The target is an ArsR family transcriptional regulator from Spiroplasma. Its binding site is mostly helical, mixing charged and hydrophobic side chains, and includes the amino terminus.

Target sequence: MEKKYIRFAEIFKTLGDPTRLKIINVICDCGCNKCAQNILDNLNISQPTLSYHMKMLEQVGLITSTKDKNSKIYNLNLETIAELKDFTSEIQMEKGILKCNNCNK

Starting antibody Fv: VH: QVQLVQSGAEVKKPGASVKVSCKGSGYDFEVPYIHWVRQAPGQRLEWIGEIGPIFLTTYYNQKFKGRVTLTVDISASTAYMELSSLRSEDTAVYYCARDIIITLSKLAMDVWGQGTLVTVSS VL: DVVMTQSPLSLPVTPGEPASISCRSSQSLVDSHGNNYLNWYLQKPGQSPQLLIYGASNRFSGVPDRFSGSGSGTDFTLKISRVEAEDVGVYYCMQNVGVQETFGQGTKVEIK

A model of the two together, with the target as the first chain:
Amino acid sequence: MEKKYIRFAEIFKTLGDPTRLKIINVICDCGCNKCAQNILDNLNISQPTLSYHMKMLEQVGLITSTKDKNSKIYNLNLETIAELKDFTSEIQMEKGILKCNNCNK
Amino acid sequence: QVQLVQSGAEVKKPGASVKVSCKGSGYDFEVPYIHWVRQAPGQRLEWIGEIGPIFLTTYYNQKFKGRVTLTVDISASTAYMELSSLRSEDTAVYYCARDIIITLSKLAMDVWGQGTLVTVSS
Amino acid sequence: DVVMTQSPLSLPVTPGEPASISCRSSQSLVDSHGNNYLNWYLQKPGQSPQLLIYGASNRFSGVPDRFSGSGSGTDFTLKISRVEAEDVGVYYCMQNVGVQETFGQGTKVEIK
């Protein structure tokens, strides 16, 4: 089993949550410690709930975090997002990988 | 300061089990995966397995399947590797390492523990 | 299992001179998007391994720019443009294209 399929499966499992999908959508508007507060305001969730979701997103590489004094700065991992886009685009493309040899025509 | 600190050296007899601990500090312990890698004297590094602390997802080197168990205690920020039915060829230094996901395709063990010598002798 | 083969296994070098280490895999490590699943680690004497290069060619943070990685598919190279005394140790390539991760035999770099 190739590692990428395992990692894609984990990403899709993590994204299988509407709150985390919304977080991904809003996170790109931030660039400092205000990112967490902007997410809280947009989603109307508690700080512990946000912390839980952010850890899940970070574990699969969809976001990164860095410390700035007493707070975390979250960033979308654009390279991981691009890899996910490439993977899903491959599904969209005509594959032609297998033809059914048992289909008599 | 990000670090992984492992338990001390162990001496075991053949047929016994060993449980090595790996305590993480200076980062969110539950976010990165933890790998285990060993090195027998004069030999190459050998991957044992990995565990993701949040989902408890585990993958094992098939060579060790059935003898190795990876677990975590998130509240103690500690990962564990238990190797059972020890043999003399299991004598090695055992390392834990955290795996950062740089991207989907770029995964790497960026921080390693100091290593734990496990000696199996009769 | 993906077999990783390094050459040379022993590499005595003169300080200030370049060094080159080859790593070959029994299976391709590149995916359909050009990503190579190969890392380089250095184990200095008496120390734990440390990450040097990830994804075949990306230098890890804090690694001096005298280290560079190249190659794709089955053939990879680690180069040190000017070897320093602190570069001694065993260099390992490692593949993570599959679940079963494997290391090369190691290349011991020593100052002449």

All structures and outcomes here are computed rather than measured, and real binding may differ. H: and L: mark the antibody's heavy and light chains, each numbered sequentially; unprefixed residues belong to the target. Each variant is built on the incumbent, the best design so far.

## Variant 1

Q: Would H:T103S + H:L104V bind better or worse than the starting design?

A: Better, by prediction, and both replacements are kept. In CDR-H3, H:Ser103 retains threonine's hydrogen bond to Glu83 and adds one to Glu79. H:Val104 gives up leucine's contacts with Arg7, Ile11 and Thr80, stays against Phe8 and Glu83, and reaches Lys4. Either smaller side chain could be responsible.

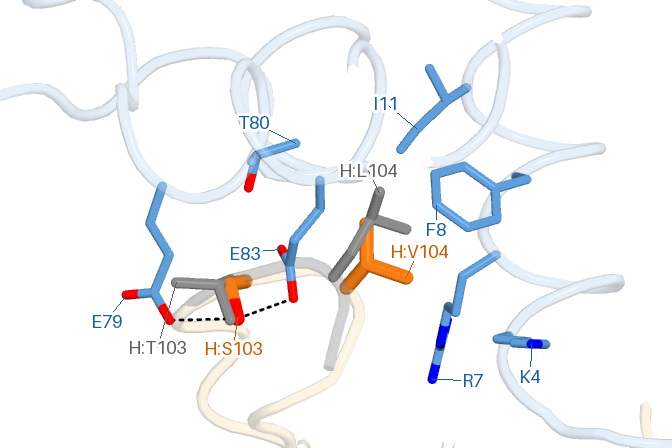
H:L104V and H:T103S (old side chains gray, new orange) appear with target residues in blue, including Phe8, Glu79 and Glu83. These views use one predicted model apiece and draw its polar contacts as dashes; the discussion ignores those that don't recur across predictions.

## Variant 2

Q: Is H:I102L + H:S103D + L:V97T bad news for binding?

A: Yes, predicted binding is far worse. The incumbent bonds to Asn77 and Lys3 through the backbones of H:Ile102 and L:Val97, while H:Ser103 bonds to two glutamates. Aspartate may be unwelcome there, but the variant yields no reliable structure to check.

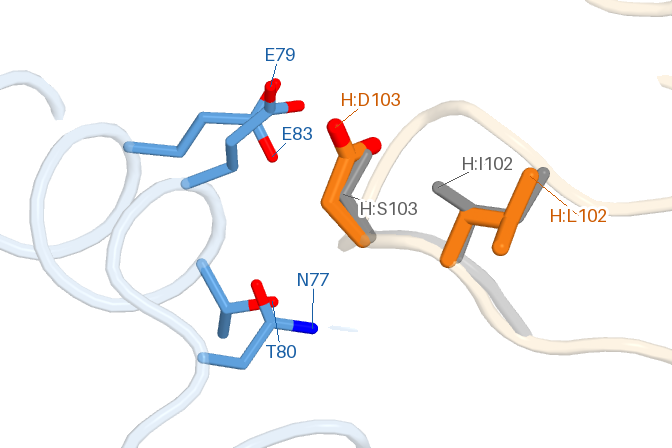
H:S103D and H:I102L appear with Asn77, Glu79 and Glu83.

## Variant 3

Q: Does H:S103D + L:S32R hold the target more firmly than the incumbent?

A: No, a far weaker hold is expected. Two hydrogen-bonding serines become charged, including L:Ser32, the CDR-L1 partner of Glu90. The antibody cannot be placed with confidence, so its new contacts are unknown.

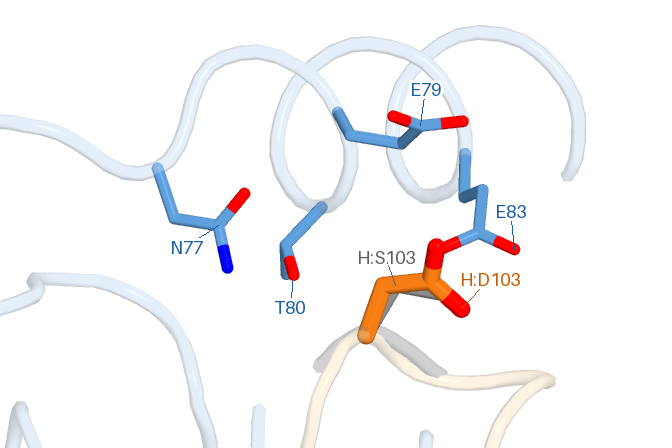
H:S103D is shown with Glu79, Thr80 and Glu83.

## Variant 4

Q: Should we expect H:Y33W + L:V97E + L:V99E to improve the binder?

A: No, expect no meaningful change. H:Trp33 rests against Glu10 where tyrosine made a hydrogen bond, and L:Glu97 sits near the like-charged Glu2. Both light-chain positions keep their backbone bonds, to Lys3 and Met1, which may explain the tolerance. The incumbent stays.

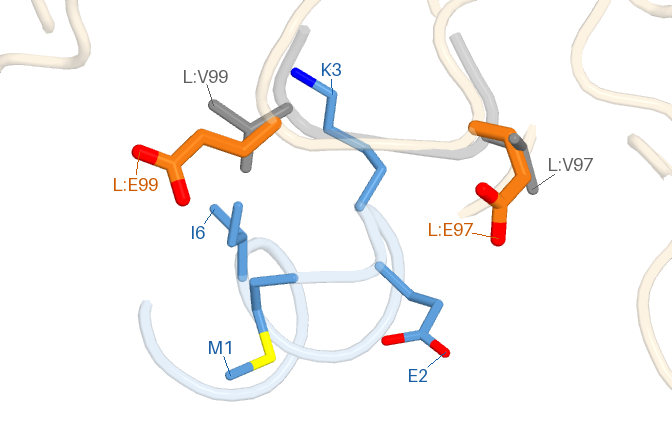
L:V99E and L:V97E appear with Met1, Glu2, Lys3 and Ile6.

## Variant 5

Q: Does H:S103R make a better or a worse binder?

A: A far worse one, as modelled. Arginine might seem to complement Glu79 and Glu83, serine's partners, yet no dependable complex emerges. The position probably needs a small hydrogen-bond donor more than an opposite charge.

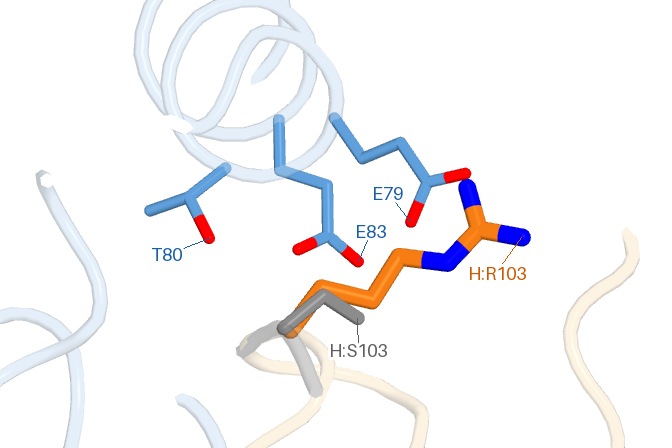
H:S103R is shown with Glu79, Thr80 and Glu83.

## Variant 6

Q: If I order H:Y59M, will it bind better or worse than the incumbent?

A: Neither; the prediction is about the same. Methionine takes over tyrosine's packing against Ile6, suggesting that this CDR-H2 contact needs no ring. The replacement is not kept.

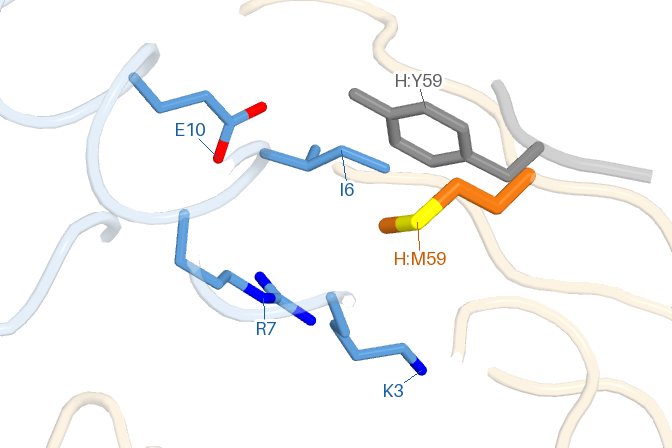
H:Y59M appears with Lys3, Ile6, Arg7 and Glu10.

## Variant 7

Q: Would H:V31T + H:S103D bind better or worse than the incumbent?

A: Far worse, by prediction. H:Val31 in CDR-H1 lies against Lys55, Glu58 and Gln59, and threonine adds polarity there. The new arrangement is too uncertain to read, though suspicion falls on the recurring aspartate.

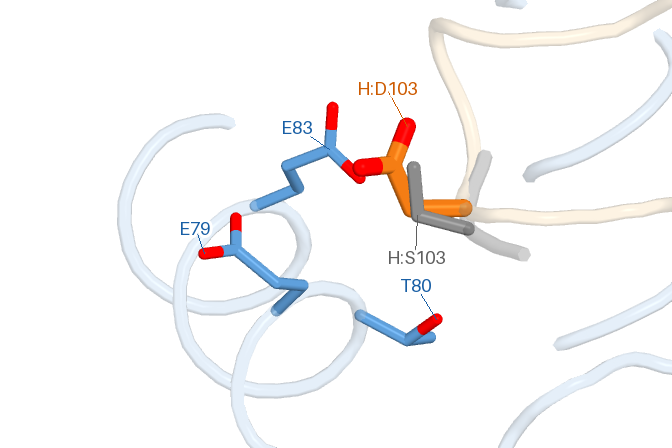
H:S103D is drawn with Glu79, Thr80 and Glu83.

## Variant 8

Q: Is H:G52N bad news for binding?

A: No, predicted binding improves, and this becomes the incumbent. Glycine in CDR-H2 only grazes Gln59, whereas H:Asn52 hydrogen-bonds to both Glu10 and Gln59. An amide can donate and accept hydrogen bonds, which likely suits it to bridging these helical residues. Nearby, H:Phe55 gains packing against Glu10.

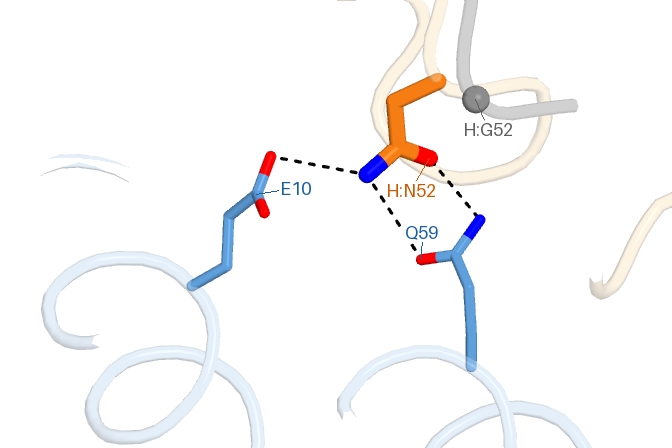
H:G52N appears with Glu10 and Gln59.

## Variant 9

Q: Does H:E30R + H:E50R hold the target more firmly than the incumbent?

A: No, less firmly, as modelled. H:Glu30 forms a salt bridge with Lys55, where H:Arg30 puts like charges together. H:Arg50 finds Glu10 but forfeits glutamate's bridges to Lys3 and Arg7. These basic target residues appear to prefer acidic partners.

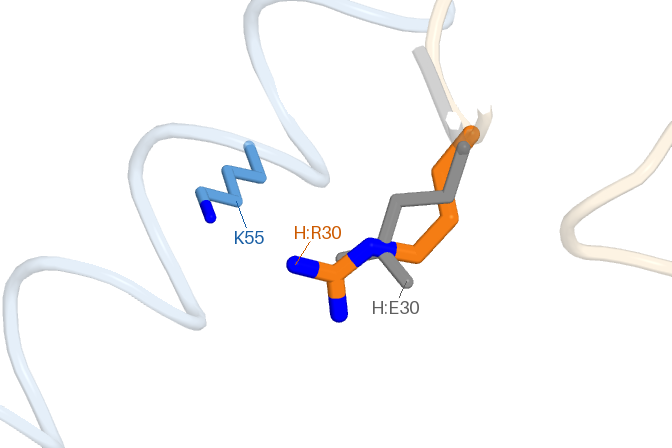
H:E30R is shown with Lys55.

## Variant 10

Q: Should we expect H:S103D + L:N35F to improve the binder?

A: No, expect a steep decline. H:Asp103 loses serine's hydrogen bonds and brings negative charge close to Glu79 and Glu83. L:Asn35 only brushes Glu83, and phenylalanine there makes no lasting contact. Alongside the arginine result, this suggests that heavy position 103 is best small and neutral.

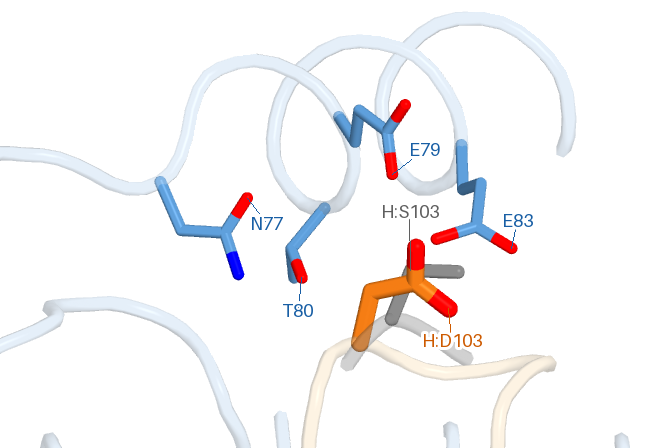
H:S103D appears with Asn77, Glu79, Thr80 and Glu83.

## Variant 11

Q: Does H:P32H + H:D99E + L:V97R make a better or a worse binder?

A: A better one is predicted, and all three carry forward. H:Asp99 has no stable contact in the incumbent, while the longer glutamate forms a salt bridge with Arg7. L:Arg97 keeps the backbone bond to Lys3 and adds a bridge to Glu2. H:His32 merely skims Gln59, so the charge pairs are the likelier contributors, though neither is tested alone.

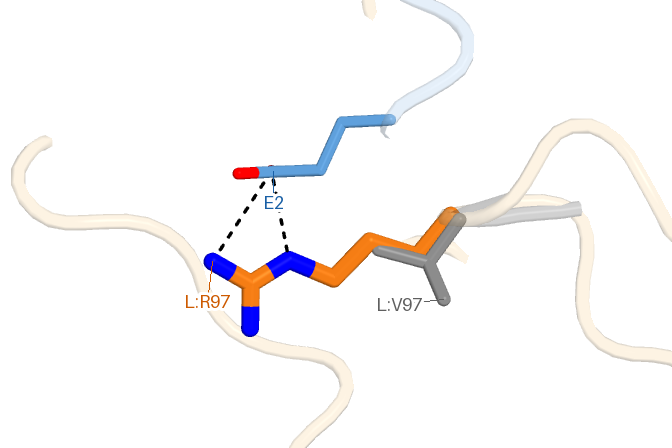
L:V97R is shown with Glu2.

## Variant 12

Q: If I order H:V104K + H:S105N, will it bind better or worse than the incumbent?

A: Worse; predicted binding drops. H:Lys104 abandons valine's packing against Lys4 and Phe8. H:Asn105 adds hydrogen bonds to Asn77 and Thr80, but H:Ile102 loses its bond to Asn77 and H:Ser103 its bond to Glu79. The new polar contacts apparently do not repay these losses.

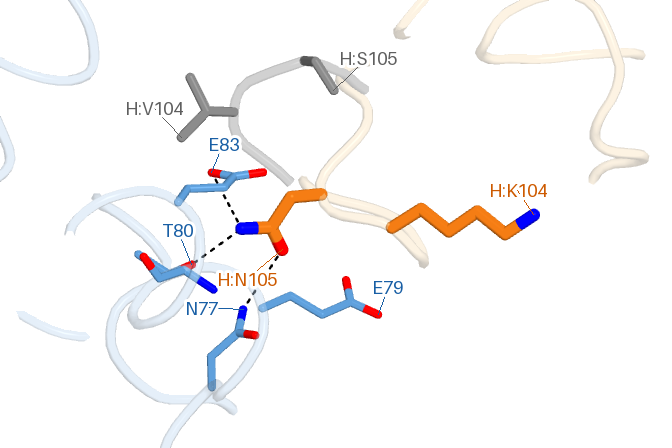
H:S105N and H:V104K appear with Asn77, Glu79, Thr80 and Glu83, the old binder overlaid on the new pose.

## Variant 13

Q: Would H:Y59F bind better or worse than the incumbent?

A: Neither; it is predicted to be comparable. Phenylalanine meets Ile6 as tyrosine does, so the hydroxyl seems dispensable. The incumbent keeps its tyrosine.

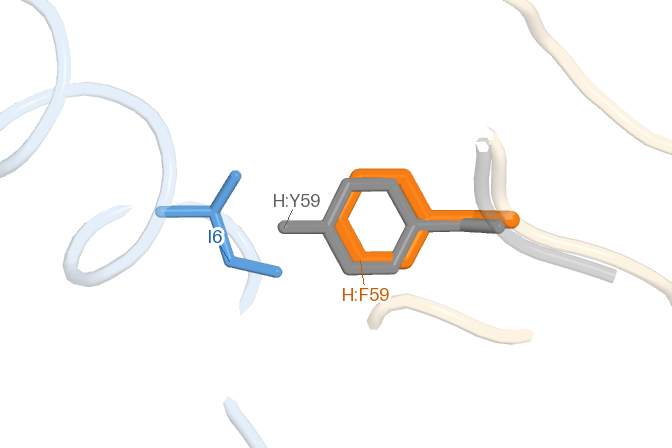
H:Y59F is shown with Ile6.

## Variant 14

Q: Is H:I54H + H:I102H + L:R97N bad news for binding?

A: Yes, predicted binding is worse. The histidines preserve the isoleucines' contacts, H:His54 with Met56 and Gln59, and H:His102 through its backbone with Asn77. L:Asn97 loses the salt bridge to Glu2, while H:Glu30 and H:Asn52 lose hydrogen bonds to Gln59. Any of these losses could contribute.

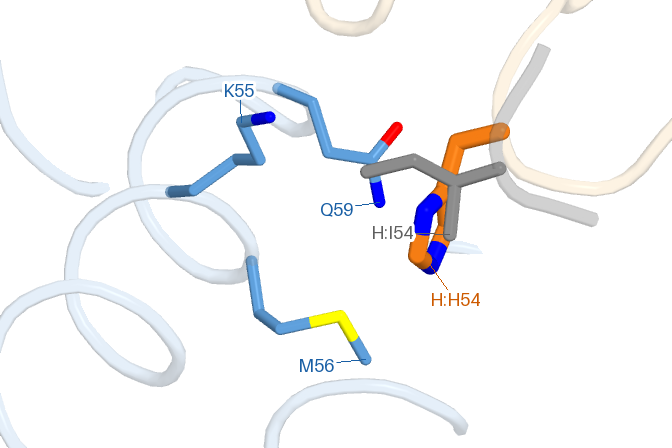
H:I54H appears with Lys55, Met56 and Gln59.

## Variant 15

Q: Does H:Y59L + H:E99Y + H:V104W hold the target more firmly than the incumbent?

A: No, far less firmly, by prediction. H:Leu59 still meets Ile6, but H:Tyr99 gives up the salt bridge to Arg7, and H:Tyr33 loses its bond to that residue too. H:Trp104 spreads across Phe8, Ile11, Leu62 and Leu84, while H:Lys106 and H:Leu107 lose packing. Its bulk may disturb the loop, or the weakened Arg7 contacts may dominate.

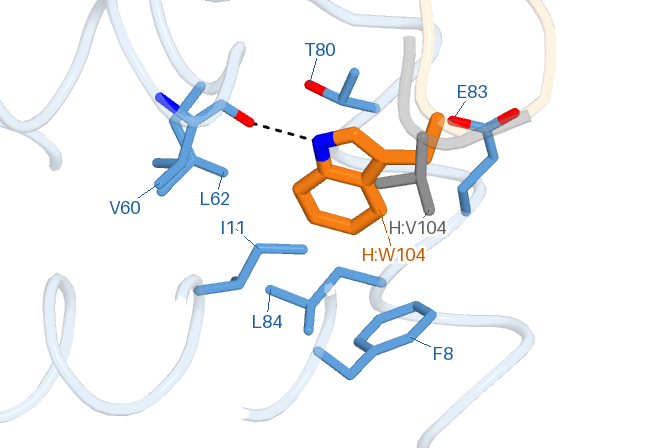
H:V104W is shown with residues including Phe8, Ile11, Leu62 and Leu84.

## Variant 16

Q: Should we expect H:I102Q to improve the binder?

A: No, expect essentially no change. Both residues bond to Asn77 through the backbone, which probably makes the side chain secondary. Isoleucine stays.

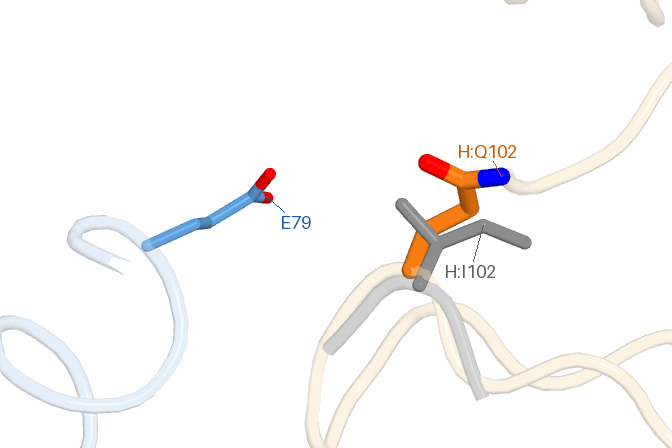
H:I102Q appears with Glu79.

## Variant 17

Q: Does H:S105M make a better or a worse binder?

A: Neither; modelled binding stays comparable. Methionine trades serine's side-chain hydrogen bond to Glu83 for packing against Lys4, Phe8 and Glu83, and H:Ser103 loses its bond to Glu79. Gains and losses may cancel, and the incumbent stands.

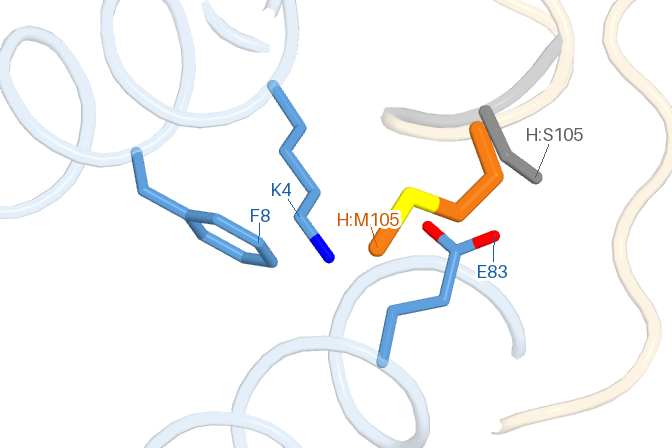
H:S105M is shown with Lys4, Phe8 and Glu83.

## What the predictions favor

The best design overall is variant 11, predicted to bind far better than the start. It carries H:P32H + H:G52N + H:D99E + H:T103S + H:L104V + L:V97R.

Final sequence: VH: QVQLVQSGAEVKKPGASVKVSCKGSGYDFEVHYIHWVRQAPGQRLEWIGEINPIFLTTYYNQKFKGRVTLTVDISASTAYMELSSLRSEDTAVYYCAREIIISVSKLAMDVWGQGTLVTVSS VL: DVVMTQSPLSLPVTPGEPASISCRSSQSLVDSHGNNYLNWYLQKPGQSPQLLIYGASNRFSGVPDRFSGSGSGTDFTLKISRVEAEDVGVYYCMQNRGVQETFGQGTKVEIK

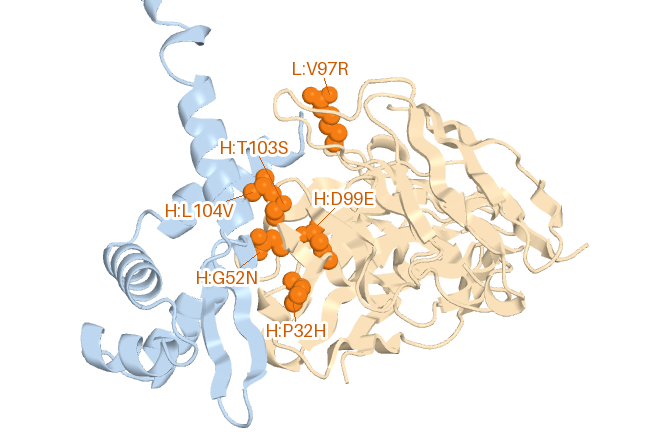
The final complex shows the target in pale blue and the binder in pale orange, with side chains that differ from the start as orange spheres.

Against Glu79 and Glu83, the predictions favor a small, neutral hydrogen-bond donor, H:Ser103, followed by a compact hydrophobic residue, H:Val104, on Phe8. They also favor an amide, H:Asn52, linking Glu10 and Gln59. Elsewhere the preferred designs match charges: H:Glu30 with Lys55, H:Glu50 with Lys3 and Arg7, H:Glu99 with Arg7, and L:Arg97 with Glu2.

There is latitude at H:Tyr59, where methionine and phenylalanine also cover Ile6, at H:Ile102, which accepts glutamine, and at H:Ser105, which accepts methionine. The predictions argue most strongly against aspartate or arginine in place of H:Ser103. On evidence from combined replacements only, they also discourage lysine or tryptophan in place of H:Val104, and reversing or removing the paired charges.